# A minibinder and its variants against restriction endonuclease subunit S

Target, restriction endonuclease subunit S from Bacillota (possibly a single domain): MPHNTLARSELNYNSGLAKNVHYGDVLIKFGELLDVEKDEIPYITDGAMVNKFRSSKLKNGDVIIADAAEDETVGKCTELVNVGEEIVISGLHTIPCRPTLSFASGYLGYFMNSSAYHTQLLRLMQGTKVSSISKSALQDTVIFYPFDIVEQKKISELFQQLNNLITLHQRKQFSIN

Starting minibinder, 72 residues: SAQEIIDEILQIIDDFLAEVTNPYVKIEIRHIGKPFKEKGDDLTLEQLEYVKKRVQKLIGIYKNKVWGEVKV

Structure prediction before any mutation:
């Protein structure tokens, strides 16, 4: 799926036809779920840019991955929920992923931010400075999931509940061994 | 006591890690245990009981489920 290269100066928080998911917000501001209805997401200022990417708008269940960062947080991602009628576009330094299998809402947001997934990314970046992730590297990663969608939902909710009390912070907890 | 609950949670985790064969599950359960060892003392008795129940539920889900995998 295509993404744009808009800088923050080309975005605004007041008005617009479409919302934009900038990698800096994925890394710092957004959690495992991006609730398009409730979370504060900036608009694209230039309407011509919105029309250019309208056919590539994001949907519920899409996962947006930050493919660049200044540290080991590269690969942090968010799963879209409650998109409704909003036009949401994947922005600078993001890779939008659309699942081909049906997962419970929230499962991919949990799993792709988990240690099990992030460890796969770190292995693929061995021998390089941590700064970016390619689409081909992502395609070599594996999603593990229980077949039962109800159990997928329970897992994501339990991890979110535990994170609220004991930070399962992936950046500081990853090591090569 | 708070220390007794902390010890129970760590024992539950260690017991399950000895039995689990799924590499994804093993990584995730270790990930819970490590930061808990470091920050468990910061929690109240009520919060420790909440964590214990959630860890037990997670282990129950992981023990008896059939897992798939798919490439991104």
């Amino acid at each position: 799926m295509p993404h744009n290269t808009l800088a923050r100066s080309e975005l605004n928080y007041n008005s617009g036809l479409a919302k934009n998911v900038h990698y800096g917000d994925v890394l710092i501001k957004f959690g495992e779920l991006l609730d398009v209805e409730k979370d504060e997401i900036p608009y694209i200022t230039d309407g011509a840019m919105v029309n250019k990417f309208r056919s590539s708008k994001l949907k519920n269940g899409d996962v947006i991955i930050a493919d660049a960062a200044e540290d080991e947080t590269v690969g942090k991602c968010t799963e879209l929920v409650n998109v409704g009628e909003e036009i949401v576009i994947s922005g600078l330094h993001t890779i939008p992923c659309r699942p081909t299998l049906s997962f419970a809402s929230g499962y991919l947001g949990y799993f792709m931010n988990s240690s099990a997934y992030h460890t796969q990314l770190l292995r693929l970046m061995q021998g390089t400075k941590v700064s970016s992730i390619s689409k081909s590297a992502l395609q070599d990663t594996v999603i593990f999931y229980p077949f039962d969608i109800v159990e997928q939902k329970k897992i994501s909710e339990l991890f979110q509940q535990l994170n609220n009390l004991i930070t399962l912070h992936q950046r500081k907890q990853f090591s090569i061994n | 006591s708070a220390q007794e609950i902390i010890d129970e949670i760590l024992q539950i985790i260690d017991d399950f890690l000895a039995e689990v064969t799924n590499p994804y599950v093993k990584i995730e359960i270790r990930h819970i245990g490590k930061p808990f060892k470091e920050k468990g003392d910061d929690l109240t008795l009520e919060q420790l009981e909440y964590v214990k129940k959630r860890v037990q539920k997670l282990i129950g889900i992981y023990k008896n489920k059939v897992w798939g995998e798919v490439k991104v």

The site on the target had three parts. A long helix presented Ile155, Leu158, Phe159, Leu162 and Leu165, mainly to the binder's third helix. A patch around Tyr110, Ser115 and Ala116 met the binder's second helix. An extended segment from Thr141 to Phe147 paired, backbone to backbone, with the binder's C-terminal strand and its flanking residues. Throughout, residues numbered above 100 are the target's, and the rest are the binder's.

All structures and binding outcomes described here were computed, not measured. Each mutant was compared with the parent sequence, meaning the best design up to that point.

## H31F+R54I+I61V

With H31F+R54I+I61V, the modelled interface deteriorated sharply. In the starting binder, His31 hydrogen-bonded to target Ser115, Arg54 lay across Leu158 and Leu162 while bonding to Gln161, and Ile61 rested on Lys154 and Ile155. The mutations removed polar groups and shortened a hydrophobic side chain, but the mutant could not be placed reliably, and their effects could not be separated.

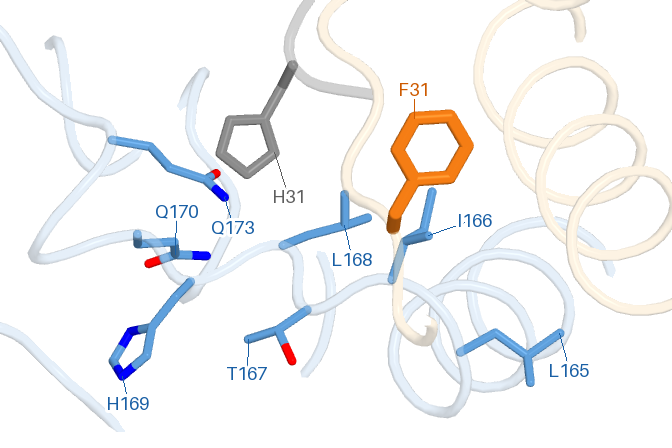
H31F laid onto the parent's pose near target Leu165, Ile166 and His169, with the old side chain gray, the new one orange and target residues blue. Only one of the repeated predictions is pictured each time, with dashes for its possible hydrogen bonds; the text goes by what most predictions agree on, which may be fewer bonds.

## H31Y+I61N+E69V

H31Y+I61N+E69V also caused a large deterioration. Besides enlarging the ring beside target Ser115, it put a polar amide where Ile61 had met Ile155, and replaced the strand residue lying against Val142 and Phe144. Burying an amide could have been costly, though no dependable model of the complex emerged to support that reading.

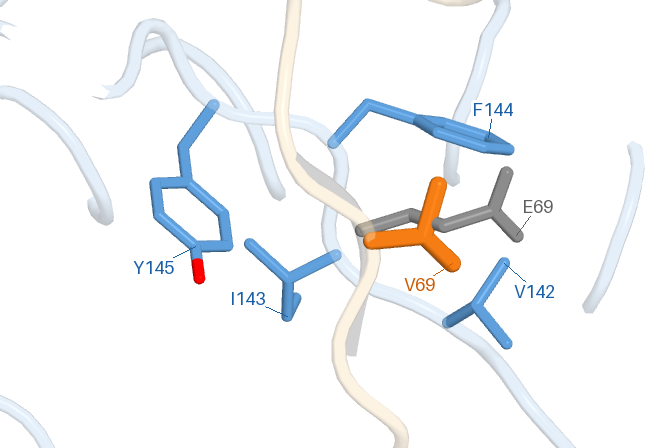
E69V beside the target strand from Val142 to Tyr145.

## V51M+K57V+G68I

The modelled interface deteriorated badly under V51M+K57V+G68I. Val51 and Lys57, on the third helix, had contacted target Leu162 and Leu158 respectively, while Gly68 paired with the backbone of Tyr145. Both the helical face and the strand were altered, and the mutant's position was too uncertain to show which mattered.

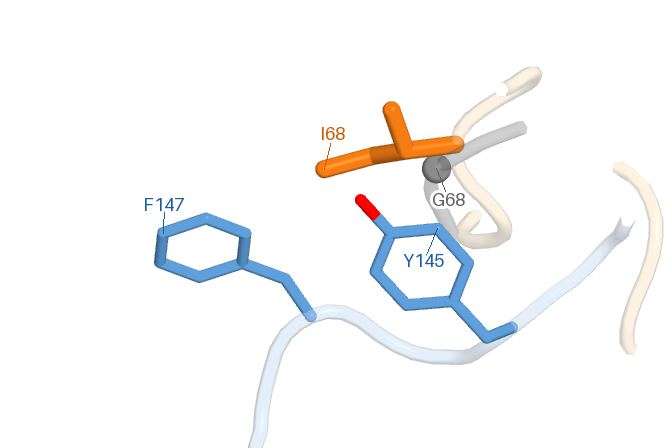
G68I with target Tyr145 and Phe147.

## R54I

On its own, R54I improved the modelled interface. Isoleucine gave up the arginine's hydrogen bond to target Gln161 but still packed against Leu158, Gln161 and Leu162. A compact hydrocarbon probably suited this leucine-rich surface better than a flexible, charged chain. The first mutant's loss therefore seemed to require H31F, I61V or both. R54I entered the parent sequence.

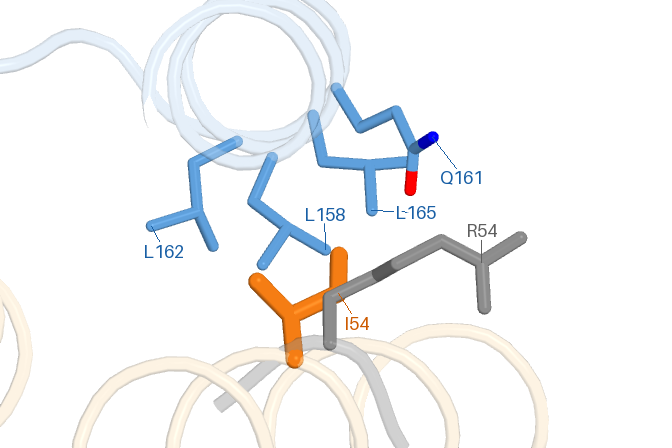
R54I among target Leu158, Gln161, Leu162 and Leu165.

## D41L

D41L brought a further improvement and was carried forward. Asp41, in the loop between the second and third helices, had no persistent target contact, and leucine only grazed Ile166. So light a touch hardly explained the gain; removing a charge near a hydrophobic surface, or altering the loop's shape, may have contributed.

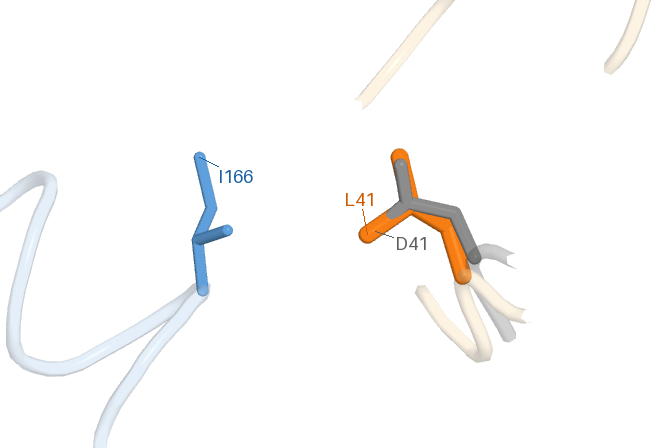
D41L and target Ile166.

## E28H

After E28H, the modelled interface deteriorated severely. From the second helix, Glu28 had hydrogen-bonded to target Tyr110 and to the backbone of Ser115 and Ala116. Histidine kept the packing against Ala116 and Phe159 but made none of those bonds. A carboxylate can accept hydrogen bonds from several directions, which the imidazole apparently could not reproduce.

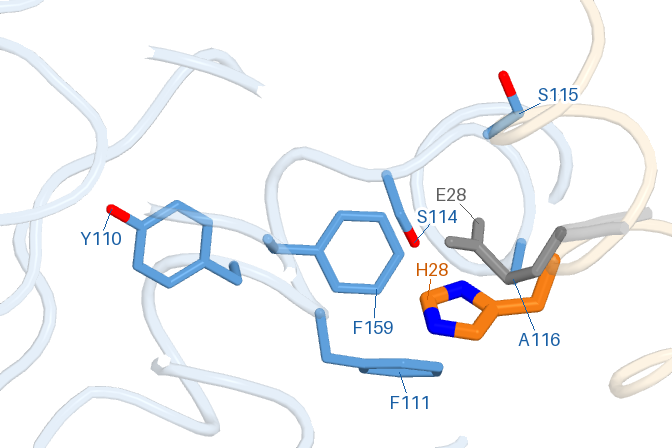
E28H with target Tyr110, Ser115, Ala116 and Phe159.

## Q47M+I61V+K71A

A steep deterioration followed Q47M+I61V+K71A. In the parent sequence, Gln47 lay on target Leu165, Ile61 on Glu151, Lys154 and Ile155, and Lys71 at the fringe of the paired strands. The mutant had no well-defined binding mode. I61V had now appeared in two poor combinations, which cast suspicion on the shorter side chain without isolating it.

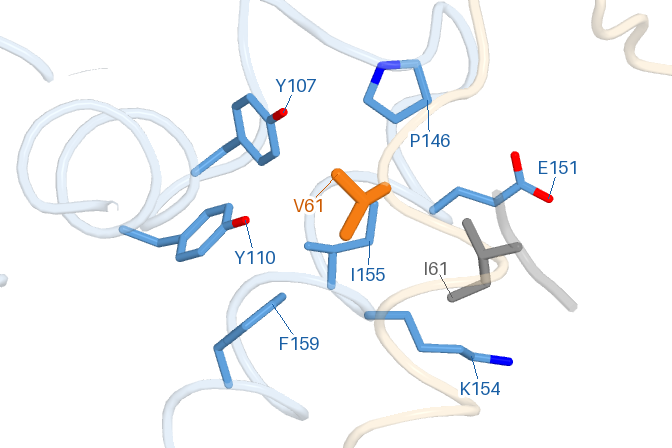
I61V laid onto the parent's pose, with target Glu151, Lys154 and Ile155.

## K34N

The single mutation K34N made the modelled interface deteriorate greatly. Lys34 had no lasting contact with the target, yet the mutant could not be positioned with any certainty, so the contacts offered no explanation. Asparagine is a poorer helix former than lysine and may have unsettled the second helix.

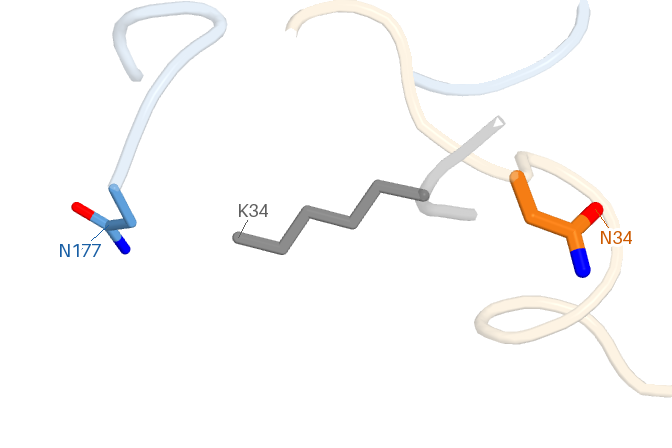
K34N superimposed on the parent's pose, with target Asn177.

## Y50E

Y50E left the modelled interface essentially unchanged and was not retained. Glutamate at this third-helix position lost the tyrosine's hydrogen bond to target Gln161 but still lay against Leu165. Nearby, binder Val51 gained contact with Leu165, while Pro35 lost contact with Ile166. Neither the aromatic ring nor its hydrogen bond appeared essential.

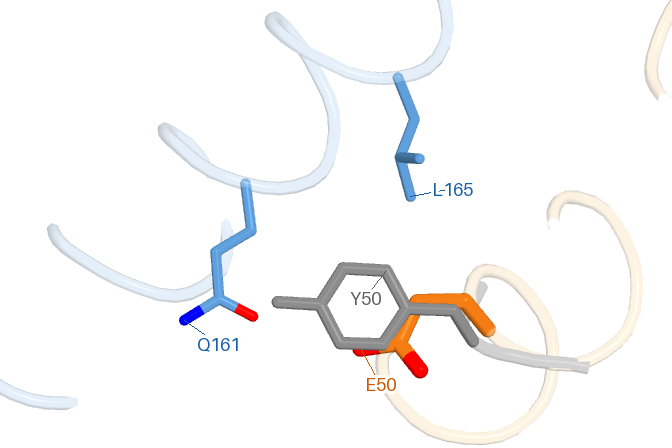
Y50E beside target Gln161 and Leu165.

## K71T

With K71T, the modelled interface deteriorated drastically. Lys71, in the binder's strand, had only brushed target Gln139, Thr141 and Val142, and the mutant gave no trustworthy complex. Threonine normally suits a strand, so neither conformational preference nor those faint contacts accounted for the loss.

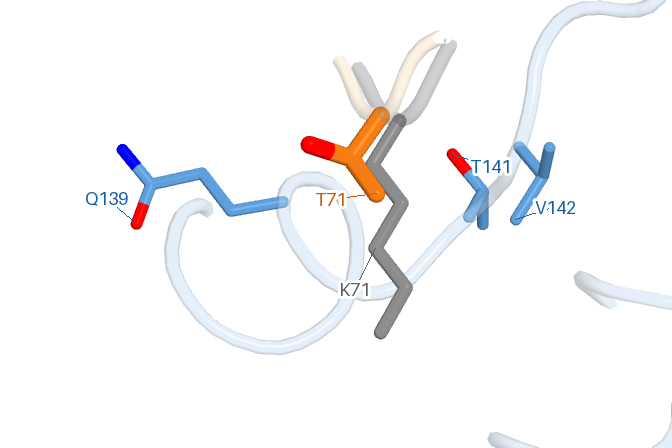
K71T with target Gln139, Thr141 and Val142.

## H31M

H31M made no appreciable difference, and the parent sequence stayed as it was. Methionine leaned on target Ser115 much as histidine had, suggesting that this second-helix contact did not depend on the imidazole ring.

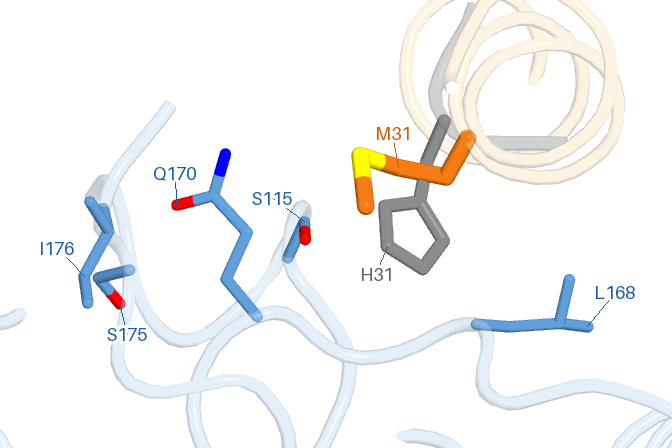
H31M with target Ser115, Leu168 and Ile176.

## H31K+Y50M+V66N

The modelled interface improved with H31K+Y50M+V66N, and all three mutations joined the parent sequence. Lys31 touched target Ser115 more lightly than histidine had, and Met50 kept the Leu165 contact without the bond to Gln161. In the loop before the strand, Val66 had packed against Phe147, whereas Asn66 made a backbone hydrogen bond to it, as valine had in the starting design.

Target Glu151 also changed partners, losing its packing and salt bridge with binder Lys65 and gaining a hydrogen bond from Asn64. A better-seated loop was one plausible cause, but no single mutation could be credited.

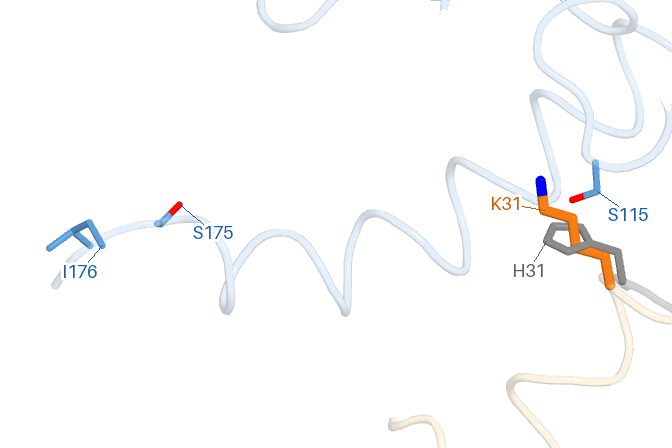
H31K with target Ser115, Ser175 and Ile176.

## K57R+L58H+E69F

K57R+L58H+E69F produced a severe deterioration. Lys57 had contacted target Leu158, Glu69 had lain on Val142, and Leu58 had nestled among Ile155, Leu158 and Phe159. A polar histidine in that hydrophobic cluster was the likeliest culprit, although with three mutations and no reliable structure this remained an inference.

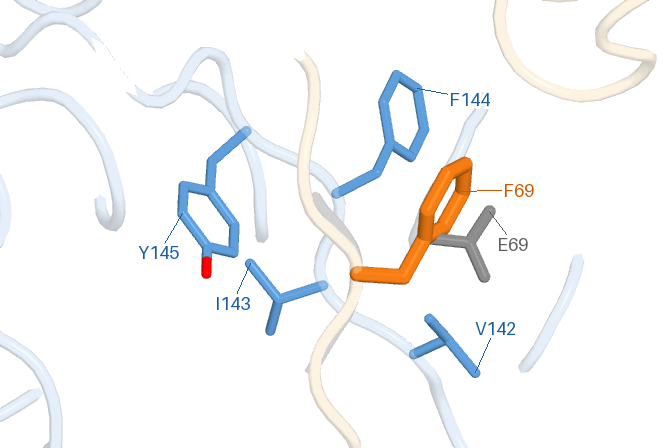
E69F alongside target Val142, Ile143, Phe144 and Tyr145.

## G68R

The modelled interface held roughly steady with G68R, which was not adopted. Arginine preserved the glycine's backbone hydrogen bond to target Tyr145 and added packing against Tyr145 and Phe147. There was evidently room for a side chain at this strand position, but the added contact brought no clear benefit.

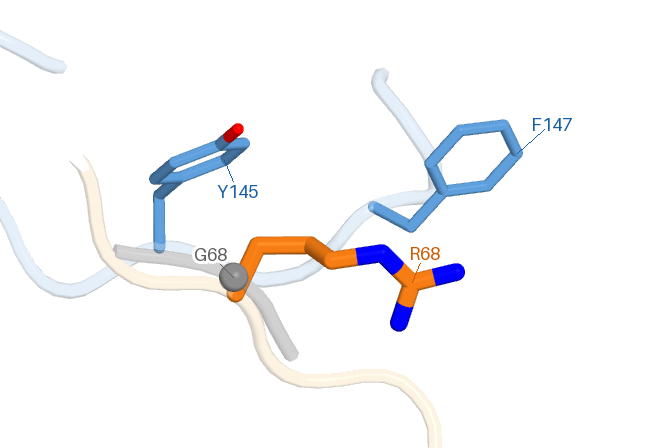
G68R next to target Tyr145 and Phe147.

## E28Q+I61L+W67K

Under E28Q+I61L+W67K, the modelled interface deteriorated heavily. Gln28 still touched target Ala116 but lost the hydrogen bonds to Tyr110 and the Ser115 and Ala116 backbone, echoing E28H. Leu61 retained Lys154 and Ile155 but no longer reached Glu151. Trp67 had spanned Phe144, Tyr145, Pro146 and Ile155, bridging the target's strand and helix, whereas lysine met only Phe144. The losses at positions 28 and 67 both looked damaging, in unknown proportions.

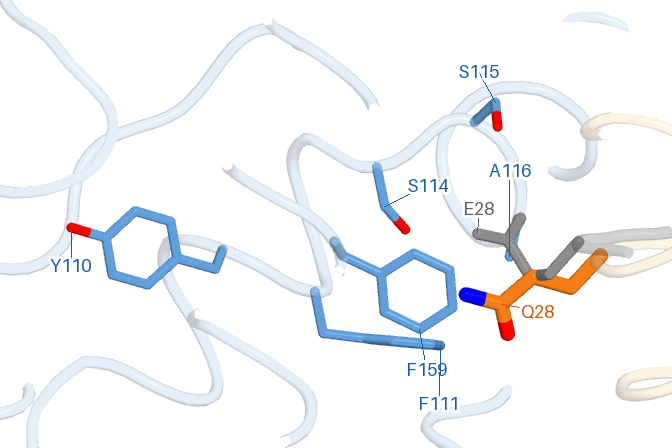
E28Q with target Tyr110, Ser115, Ala116 and Phe159.

## I54M+Y62E+N66W

I54M+Y62E+N66W led to another large deterioration. Ile54 had sat against target Leu158, Gln161 and Leu162, Tyr62 had skimmed Tyr110, Ile155 and Phe159, and Asn66 had bonded to the Phe147 backbone. A new charge near hydrophobic residues, or a bulky indole in the loop, might have been responsible, but the mutant's placement was too doubtful to tell.

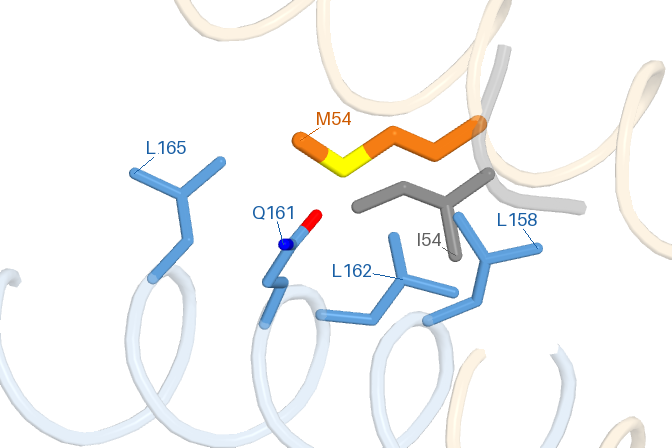
I54M among target Leu158, Gln161, Leu162 and Leu165.

## G68Y

The modelled interface deteriorated sharply with G68Y. Locally, tyrosine behaved like arginine, keeping the backbone bond to target Tyr145 and adding contact with Tyr145 and Phe147, so these contacts did not explain the difference. Farther away, binder Glu28 lost its hydrogen bond to Tyr110. The rigid ring may have shifted how the whole binder sat.

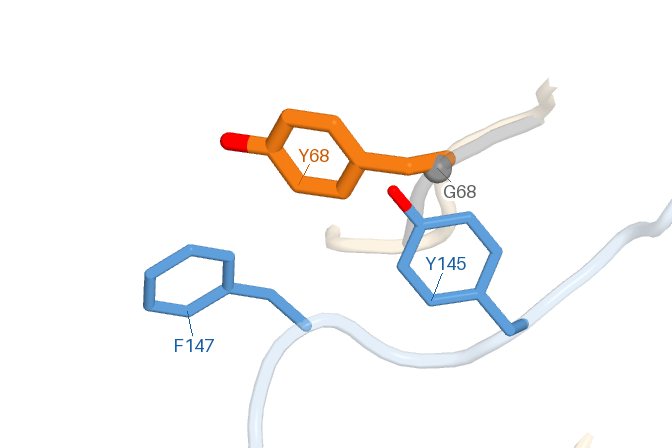
G68Y next to target Tyr145 and Phe147.

## N22M

N22M resulted in a major deterioration. Asn22, in the loop leading into the second helix, had rested on target Phe144, and with methionine no credible bound arrangement was found. Asparagine often caps the start of a helix, so the loss may have reflected a role in the binder's own fold.

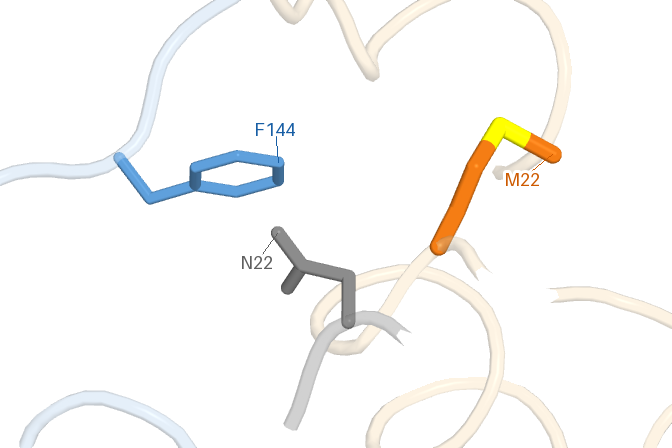
N22M overlaid on the parent's pose, with target Phe144.

## The best design and what the target favors

The best design carried H31K+D41L+Y50M+R54I+V66N. Its modelled interface was greatly improved over the start and was predicted with confidence.

Final sequence: SAQEIIDEILQIIDDFLAEVTNPYVKIEIRKIGKPFKEKGLDLTLEQLEMVKKIVQKLIGIYKNKNWGEVKV

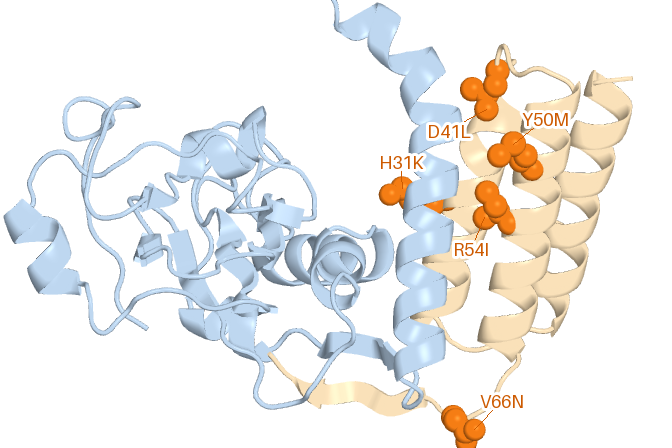
The whole final complex, with the target pale blue, the binder pale orange and side chains that differ from the start as orange spheres.

Along the target's long helix, the predictions favored a hydrophobic binder face built from Ile32, Val51, Ile54, Leu58 and Ile61. Position 54 gave the cleanest evidence, since isoleucine outperformed arginine despite forfeiting a hydrogen bond. Leucine was also preferred to aspartate at the peripheral position 41. Every mutant altering Leu58 or Ile61 fared badly, though always in company with other mutations.

At the patch around target Tyr110, the predictions favored glutamate at position 28, bonded to that tyrosine and to the Ser115 and Ala116 backbone. Along the target's extended segment, they favored backbone pairing through binder residues 66, 68, 70 and 72, with the large aromatic Trp67 and the small hydrophobic Val70 and Val72 packed alongside. Position 68 tolerated arginine, but nothing tried there surpassed glycine.

Positions 31 and 50 accepted quite different side chains and looked like the safest places to vary. The predictions argued against histidine at 28, tyrosine at 68 and, less directly, polar residues within the hydrophobic face. They also favored keeping Asn22, Lys34 and Lys71: each made little or no contact with the target, yet a single substitution at any of them sharply reduced predicted binding.